# A minibinder against chorismate lyase, side chain by side chain

The target is chorismate lyase from Neisseriaceae: MTFTPPPWRSGAPHASIALSAALTAPGSLTEYLQASGRLFAVHVLFQGNDTALSDEAALLGNPAAAYARHVALTLDGQTVVVARSVCRAGCPHWQDRLDRGRRSLGLTLFGEMPALVRSPLAYALLGTGDPRHALAAPLCGDAPLPARRCLFTFEGAPLIVTELFLPALELLTPCPYPPATTA

The starting design is a 70-residue minibinder: SEEDETEPERGKREYLKDLAVNLVKALRKGNKHRFRFILRLLLKNGIKRVKARDGGITYEFTLAEKDVEV

A model of the two together, with the target as the first chain:
């Protein structure tokens, strides 16, 4: 699928304190969201064979087919993140792990896979010109959204995770740092 | 049927309804990448017919896997 990919950058876009904290969270985004004290849930929006987008295909080694999982992460029933995870179709390492139902992939990656290699986070602002933005359209319309991307590698097998951050996150995690942290 | 009627399941139903509206918007704007992406999501959630209103016009589609391929 050919589109003009966003300029993925090493620095997060300018954002509120709450959004910047989530975008740059050093560990599992799932653990970050769970620390809010709100009811956390994962909802699978799509899972199955798919076509890699042009900026994904190169990172996956230009596979003939991809396998994708799309989820919504919610706090108190409100979606705060939508995510797309993509691996090669039939990947023995990733496809089974993606098939784990409602369990958060973040907990799997950071808690159960100590040999996992993680790339630095890359960031972009995604608008309607990027097909991934459509995951969030019911929640934000056409407004551009900050996103981050990470490449995970396990035994030579790549997994790309792209996360789009929704405005509700700022309302539901308005001050992720206690005041003493800013001192 | 919605015997369970949990809040998350109700929320997903509303999400899918709004996706169907966005499918029609993408079609009208000629945004083929967005259209195909939404179509895939709807089909994987068991949605085979879409009825949505945009711009004062009601659209009705029967969705098929072949419509995802270009």
């Amino acid at each position: 699928m050919t589109f003009t990919p966003p300029p993925w950058r090493s620095g997060a876009p300018h954002a509120s304190i709450a959004l910047s904290a989530a975008l740059t969270a050093p560990g599992s985004l799932t653990e970050y969201l769970q620390a809010s004290g709100r009811l956390f849930a994962v909802h699978v929006l799509f899972q199955g064979n798919d076509t890699a987008l042009s900026d994904e295909a190169a990172l996956l080694g230009n596979p003939a087919a991809a396998y994708a999982r799309h989820v919504a992460l919610t706090l108190d029933g409100q979606t705060v993140v939508v995510a797309r995870s993509v691996c090669r179709a039939g990947c023995p390492h990733w496809q089974d792990r993606l098939d784990r139902g409602r369990r958060s992939l973040g907990l799997t990656l950071f808690g159960e896979m100590p040999a996992l290699v993680r790339s630095p986070l890359a960031y972009a602002l995604l608008g309607t010109g990027d097909p991934r933005h459509a995951l969030a359209a019911p929640l934000c319309g056409d407004a551009p959204l900050p996103a981050r991307r990470c490449l995970f590698t396990f035994e030579g097998a790549p997994l790309i995770v792209t996360e789009l951050f929704l405005p509700a996150l700022e309302l539901l995690t308005p001050c992720p740092y206690p005041p003493a942290t800013t001192a | 049927s919605e015997e369970d009627e949990t809040e998350p399941e109700r929320g997903k139903r509303e999400y899918l309804k709004d996706l169907a509206v966005n499918l029609v918007k993408a079609l009208r704007k000629g945004n083929k990448h967005r259209f195909r992406f939404i179509l895939r999501l709807l089909l994987k959630n068991g949605i085979k017919r879409v009825k949505a209103r945009d711009g004062g016009i009601t659209y009705e589609f029967t969705l098929a896997e072949k419509d995802v391929e270009v």

The site combines the target's strands, around H43, L45 and F46, with a largely nonpolar helical stretch from P131 to L139. Target loops add T128, D142 and the N-terminus. The binder meets this surface with two helices and the loop between them.

Every structure and outcome described here is computed, and none is measured. Each step makes one substitution in the best design so far, and the substitution is carried forward only if it improves on that design.

## The helices against target F46, P138 and D142

The first step, L41D in the binder's second helix, underperforms in silico. Leucine rests against target F46, whereas the aspartate variant cannot be placed reliably on the target. The likely cost is putting a charge, which prefers water, beside an aromatic ring.

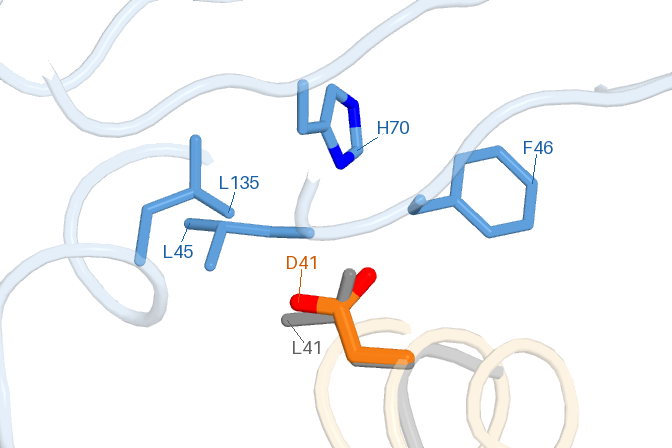
L41D overlaid on the earlier pose, with the old side chain gray, the new one orange, and target L45, F46, H70 and L135 blue. Dashes in these pictures mark polar contacts in a single prediction; the text counts only contacts that most of the models share.

With D18R, in the first helix, predicted affinity rises sharply. Aspartate simply lies against target P138, while arginine keeps that contact and adds a hydrogen bond to the proline's backbone. A backbone carbonyl needs a donor, and arginine's ability to supply one probably explains the gain. This variant becomes the best design so far.

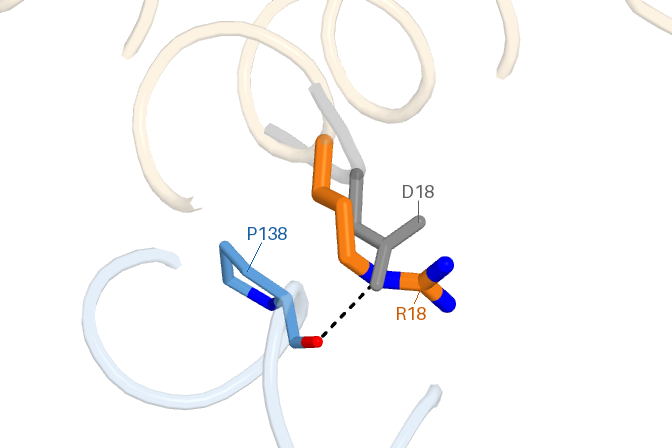
D18R beside target P138.

R34T, in the second helix, has a strongly negative predicted effect. The arginine lies along target T128 and A134, hydrogen-bonds to H133 and forms a salt bridge with D142. With threonine, no convincing complex emerges, presumably because a short, neutral side chain supplies neither the reach nor the charge.

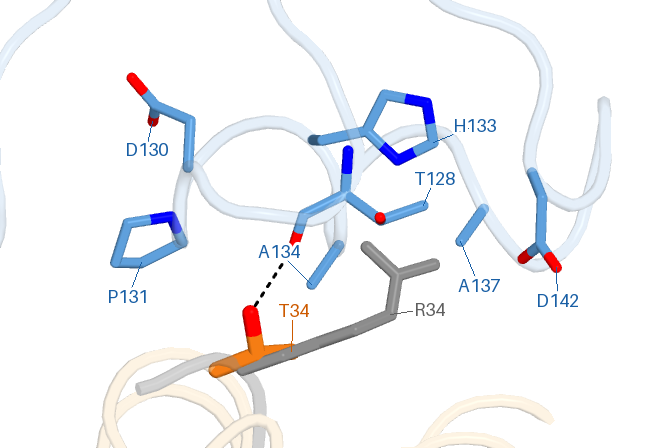
R34T among target T128, H133, A134 and D142.

L41K underperforms in silico by a wide margin. Leucine's contact with target F46 again gives way to an uncertain pose. Since charges of both signs do poorly here, the position seems to need a nonpolar side chain.

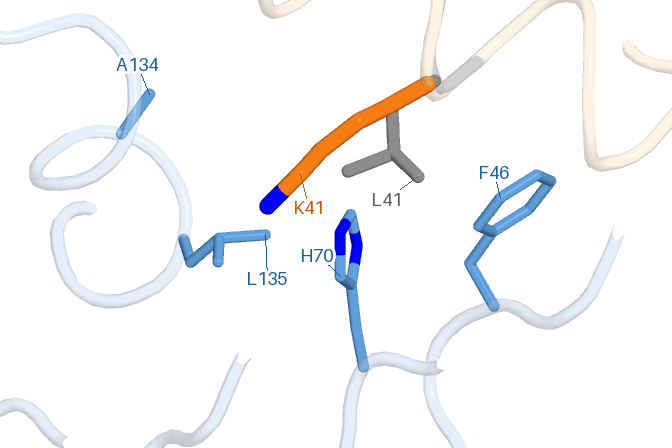
L41K overlaid on the earlier pose, near target F46, H70, A134 and L135.

## The binder's N-terminal tail

S1N leaves predicted affinity about where it was. Neither serine nor asparagine holds a lasting contact with the target. A hydrogen bond appears elsewhere, from binder R40 to target T51, without evident benefit.

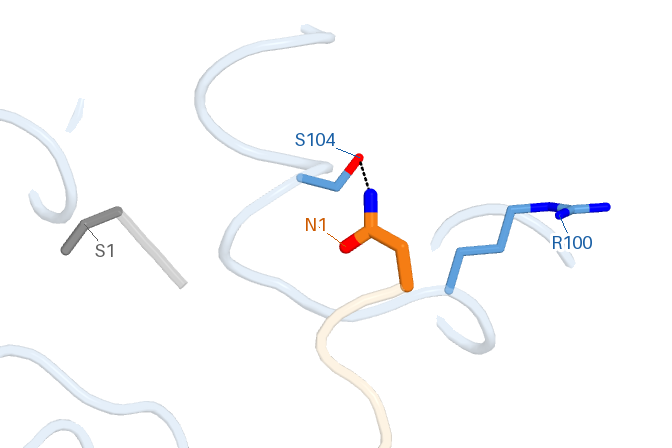
S1N with the old binder overlaid on the new pose, near target R100 and S104.

The predicted effect of T6Y is neutral. Threonine has no stable partner, while tyrosine reaches target H43, and the bond from binder R40 to target T51 appears again. A contact made from a flexible tail may barely repay the cost of ordering it.

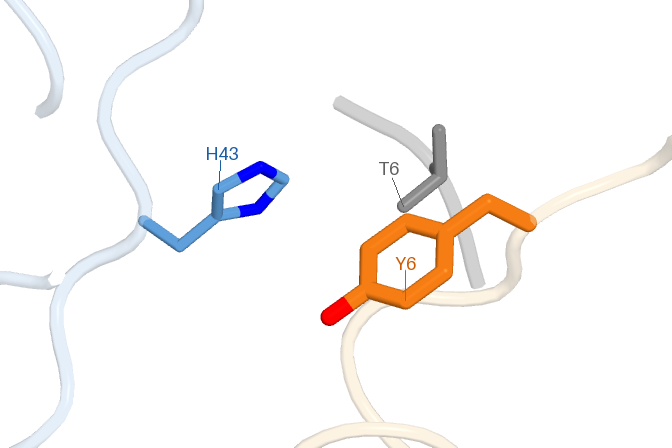
T6Y beside target H43, with the old binder overlaid on the new pose.

S1Q performs on a par with the best design so far in silico. Glutamine, like serine and asparagine, finds no steady partner, which suggests that this position lies outside the working interface. None of these tail substitutions is kept.

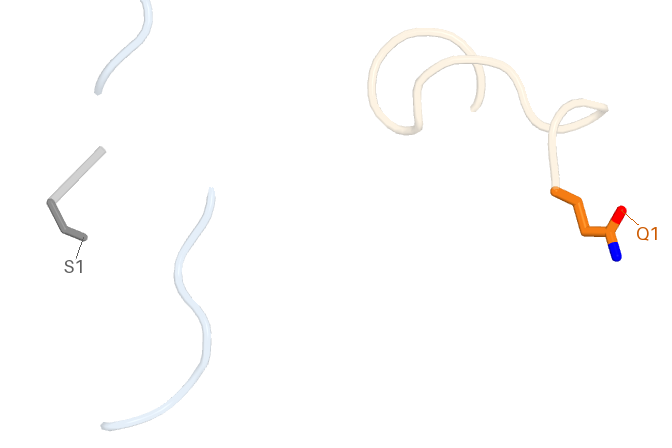
S1Q with the old binder overlaid on the new pose and no target residue near enough to draw.

## Around the target's helical stretch, and both N-termini

Predicted affinity falls steeply with Y15M, in the first helix. Tyrosine sets its ring against target L45 and P138 and hydrogen-bonds to the backbone of L135, spanning the strand and helical parts of the site. The methionine variant has no well-defined binding mode. Methionine is hydrophobic too, so the loss probably reflects the missing ring, the missing hydroxyl, or both.

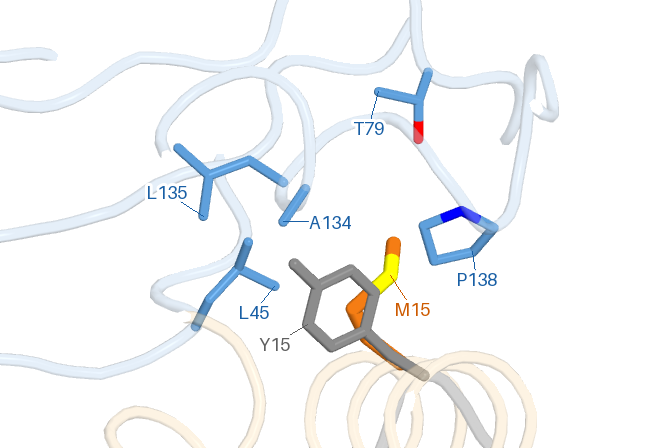
Y15M among target L45, T79, A134, L135 and P138.

N31A, in the loop between the binder's helices, has a negative predicted effect. Asparagine hydrogen-bonds to the backbone of target T128, and alanine makes no persistent contact. The amide plausibly pins this edge of the interface in a way a methyl group cannot.

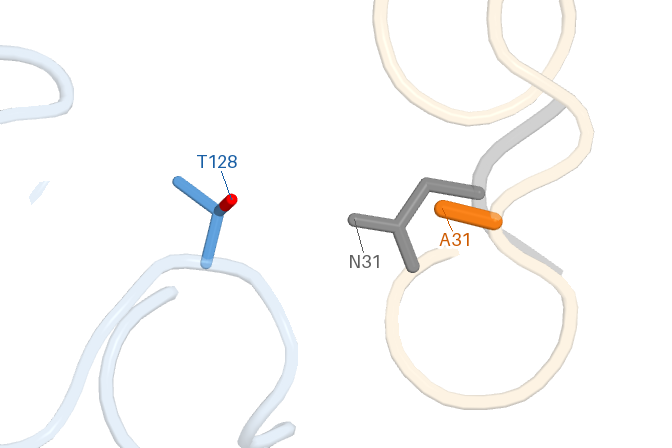
N31A beside target T128.

With H33Y, in the second helix, predicted affinity is essentially unchanged. Histidine hydrogen-bonds to the backbone of target T2 and leans on F3. Tyrosine does the same and also packs against target M1 and T2. Extra contact with a potentially mobile chain end may be worth little, and histidine stays.

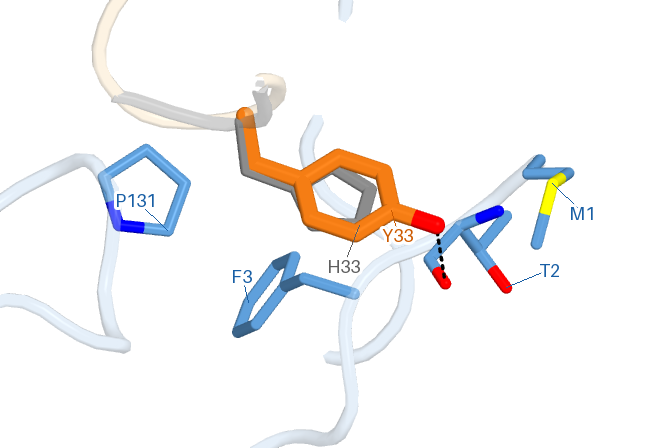
H33Y with target M1, T2, F3 and P131.

One helical turn along, F37R underperforms heavily in silico. Phenylalanine nestles against target P131, R132 and L135, while the arginine variant cannot be positioned with confidence. A positive charge is probably unwelcome on this mostly nonpolar patch, which already has an arginine of its own.

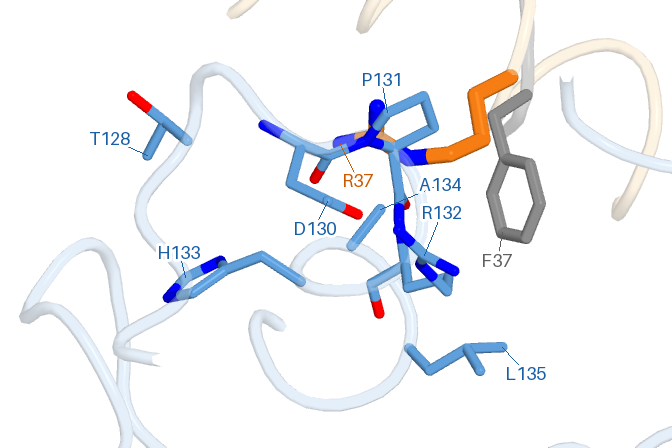
F37R overlaid on the earlier pose, near target P131, R132, A134 and L135.

Back in the binder's tail, E3M has no appreciable predicted effect. Neither glutamate nor methionine engages the target consistently, so trading charge for hydrophobicity seems to matter little here.

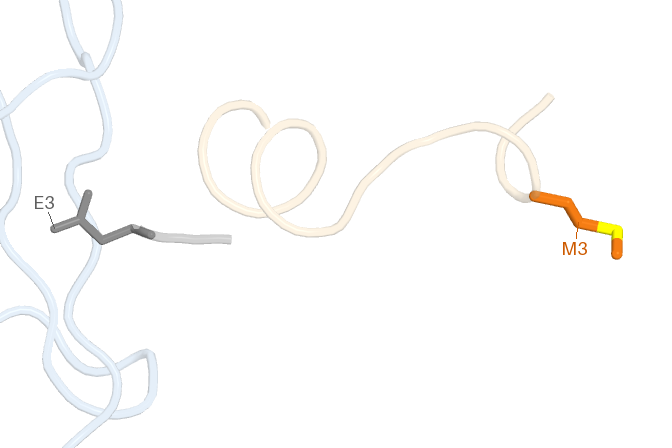
E3M with the old binder overlaid on the new pose and no target residue within drawing range.

Predicted affinity falls with L19Y, in the first helix. Leucine touches target P138. Tyrosine keeps that contact, adds packing against target L135 and hydrogen-bonds to its backbone. Meanwhile binder Y15 loses its own bond to that backbone and its contact with target P138, and binder R34 loses its salt bridge to target D142.

New contacts do form, from binder H33, R34 and F37 to target P131, G141 and H70 respectively, but apparently they do not compensate. The larger ring seems to compete with binder Y15, so a side chain that gains contacts can still cost the interface as a whole.

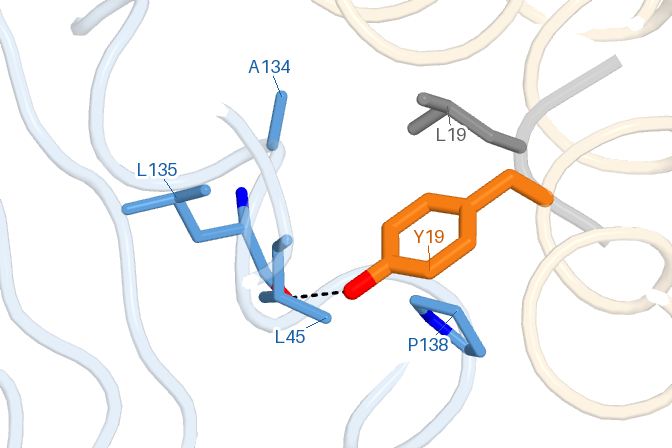
L19Y among target L45, A134, L135 and P138.

## The target's strands, around H43 and F46

P8D, early in the first helix, outperforms the best design so far in silico. In that design, proline only rests against target R102. Aspartate keeps the contact, forms a salt bridge with the same arginine and hydrogen-bonds to target H43. Elsewhere, binder R40 gains a bond to target T51, and binder N22 leaves target A137. A carboxylate likely suits the neighboring histidine and arginine, and aspartate is also generally comfortable near the start of a helix. P8D is carried forward with D18R.

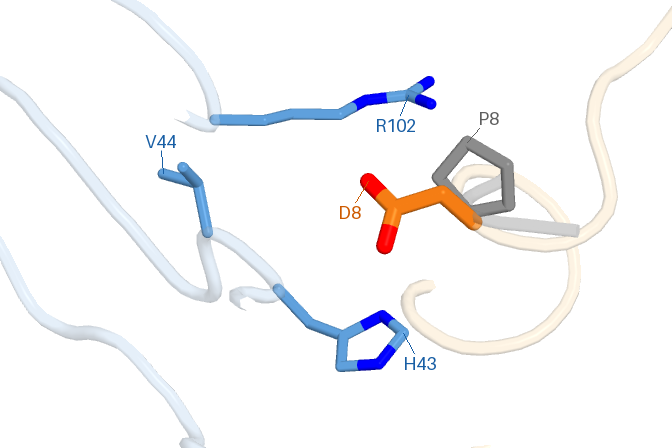
P8D with target H43, V44 and R102.

L41I leaves predicted affinity roughly level. Isoleucine preserves leucine's contact with target F46 and also reaches H70. Other contacts shift in both directions: binder N22 and F37 gain packing, while binder D8 loses its salt bridge, Y15 its contact with target L139, and R40 its hydrogen bond. Set beside the aspartate and lysine variants, this suggests that nonpolar character matters more here than exact branching. Leucine is retained.

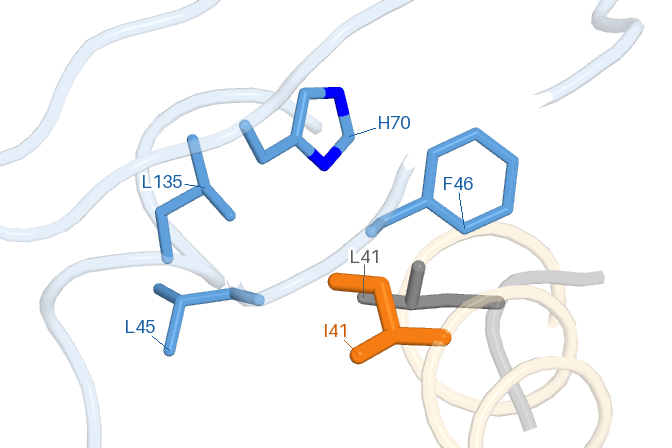
L41I near target L45, F46, H70 and L135.

G11F, in the first helix, has a positive predicted effect. Glycine makes no sustained contact, whereas phenylalanine lies across target H43, L45, A72 and T74. The ring probably fills vacant space over the strands, and replacing glycine may also steady the helix. The gain comes even though binder D8 loses its salt bridge to target R102, and the substitution is kept.

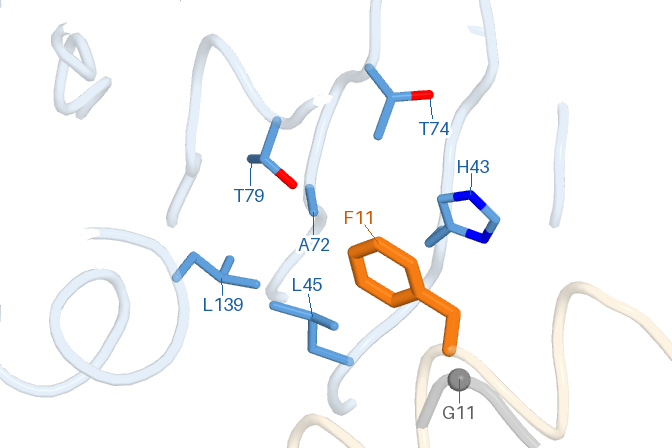
G11F among target H43, L45, A72 and T74.

## The whole interface

The best design overall combines P8D, G11F and D18R: SEEDETEDERFKREYLKRLAVNLVKALRKGNKHRFRFILRLLLKNGIKRVKARDGGITYEFTLAEKDVEV

It far outperforms the starting design in silico, and its interface is predicted with confidence.

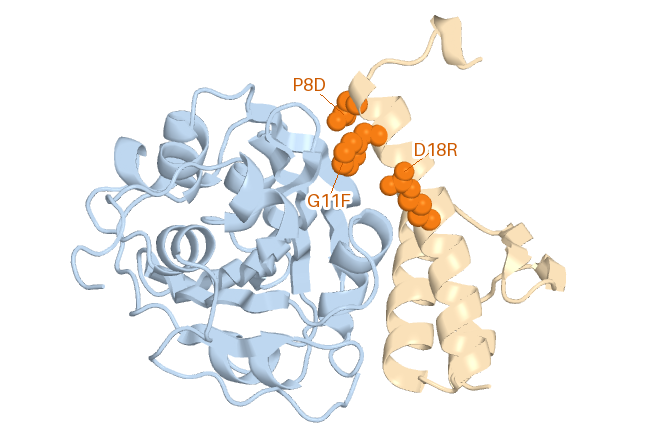
The final complex, with the target pale blue, the binder pale orange, and the side chains changed by P8D, G11F and D18R as orange spheres.

For this target, the predictions favor a hydrophobic center with polar contacts around it. On the binder, that means an aromatic ring at position 11 over the target's strands, tyrosine at 15 to pack and to bond with the backbone of target L135, phenylalanine at 37 against the helical stretch, and leucine or isoleucine at 41 beside target F46.

Around that center, they favor aspartate at binder position 8 for target H43, arginine at 18 for the backbone of target P138, asparagine at 31 for the backbone of target T128, and arginine at 34 for target H133 and D142. Binder position 33 accepts histidine or tyrosine, and the tail substitutions tried make little difference.

The predictions argue against charge at binder position 41, arginine at 37, and side chains that give up the hydrogen bonds at 15, 31 or 34. At position 19 they prefer leucine to a bulky tyrosine that appears to displace its neighbor, binder Y15.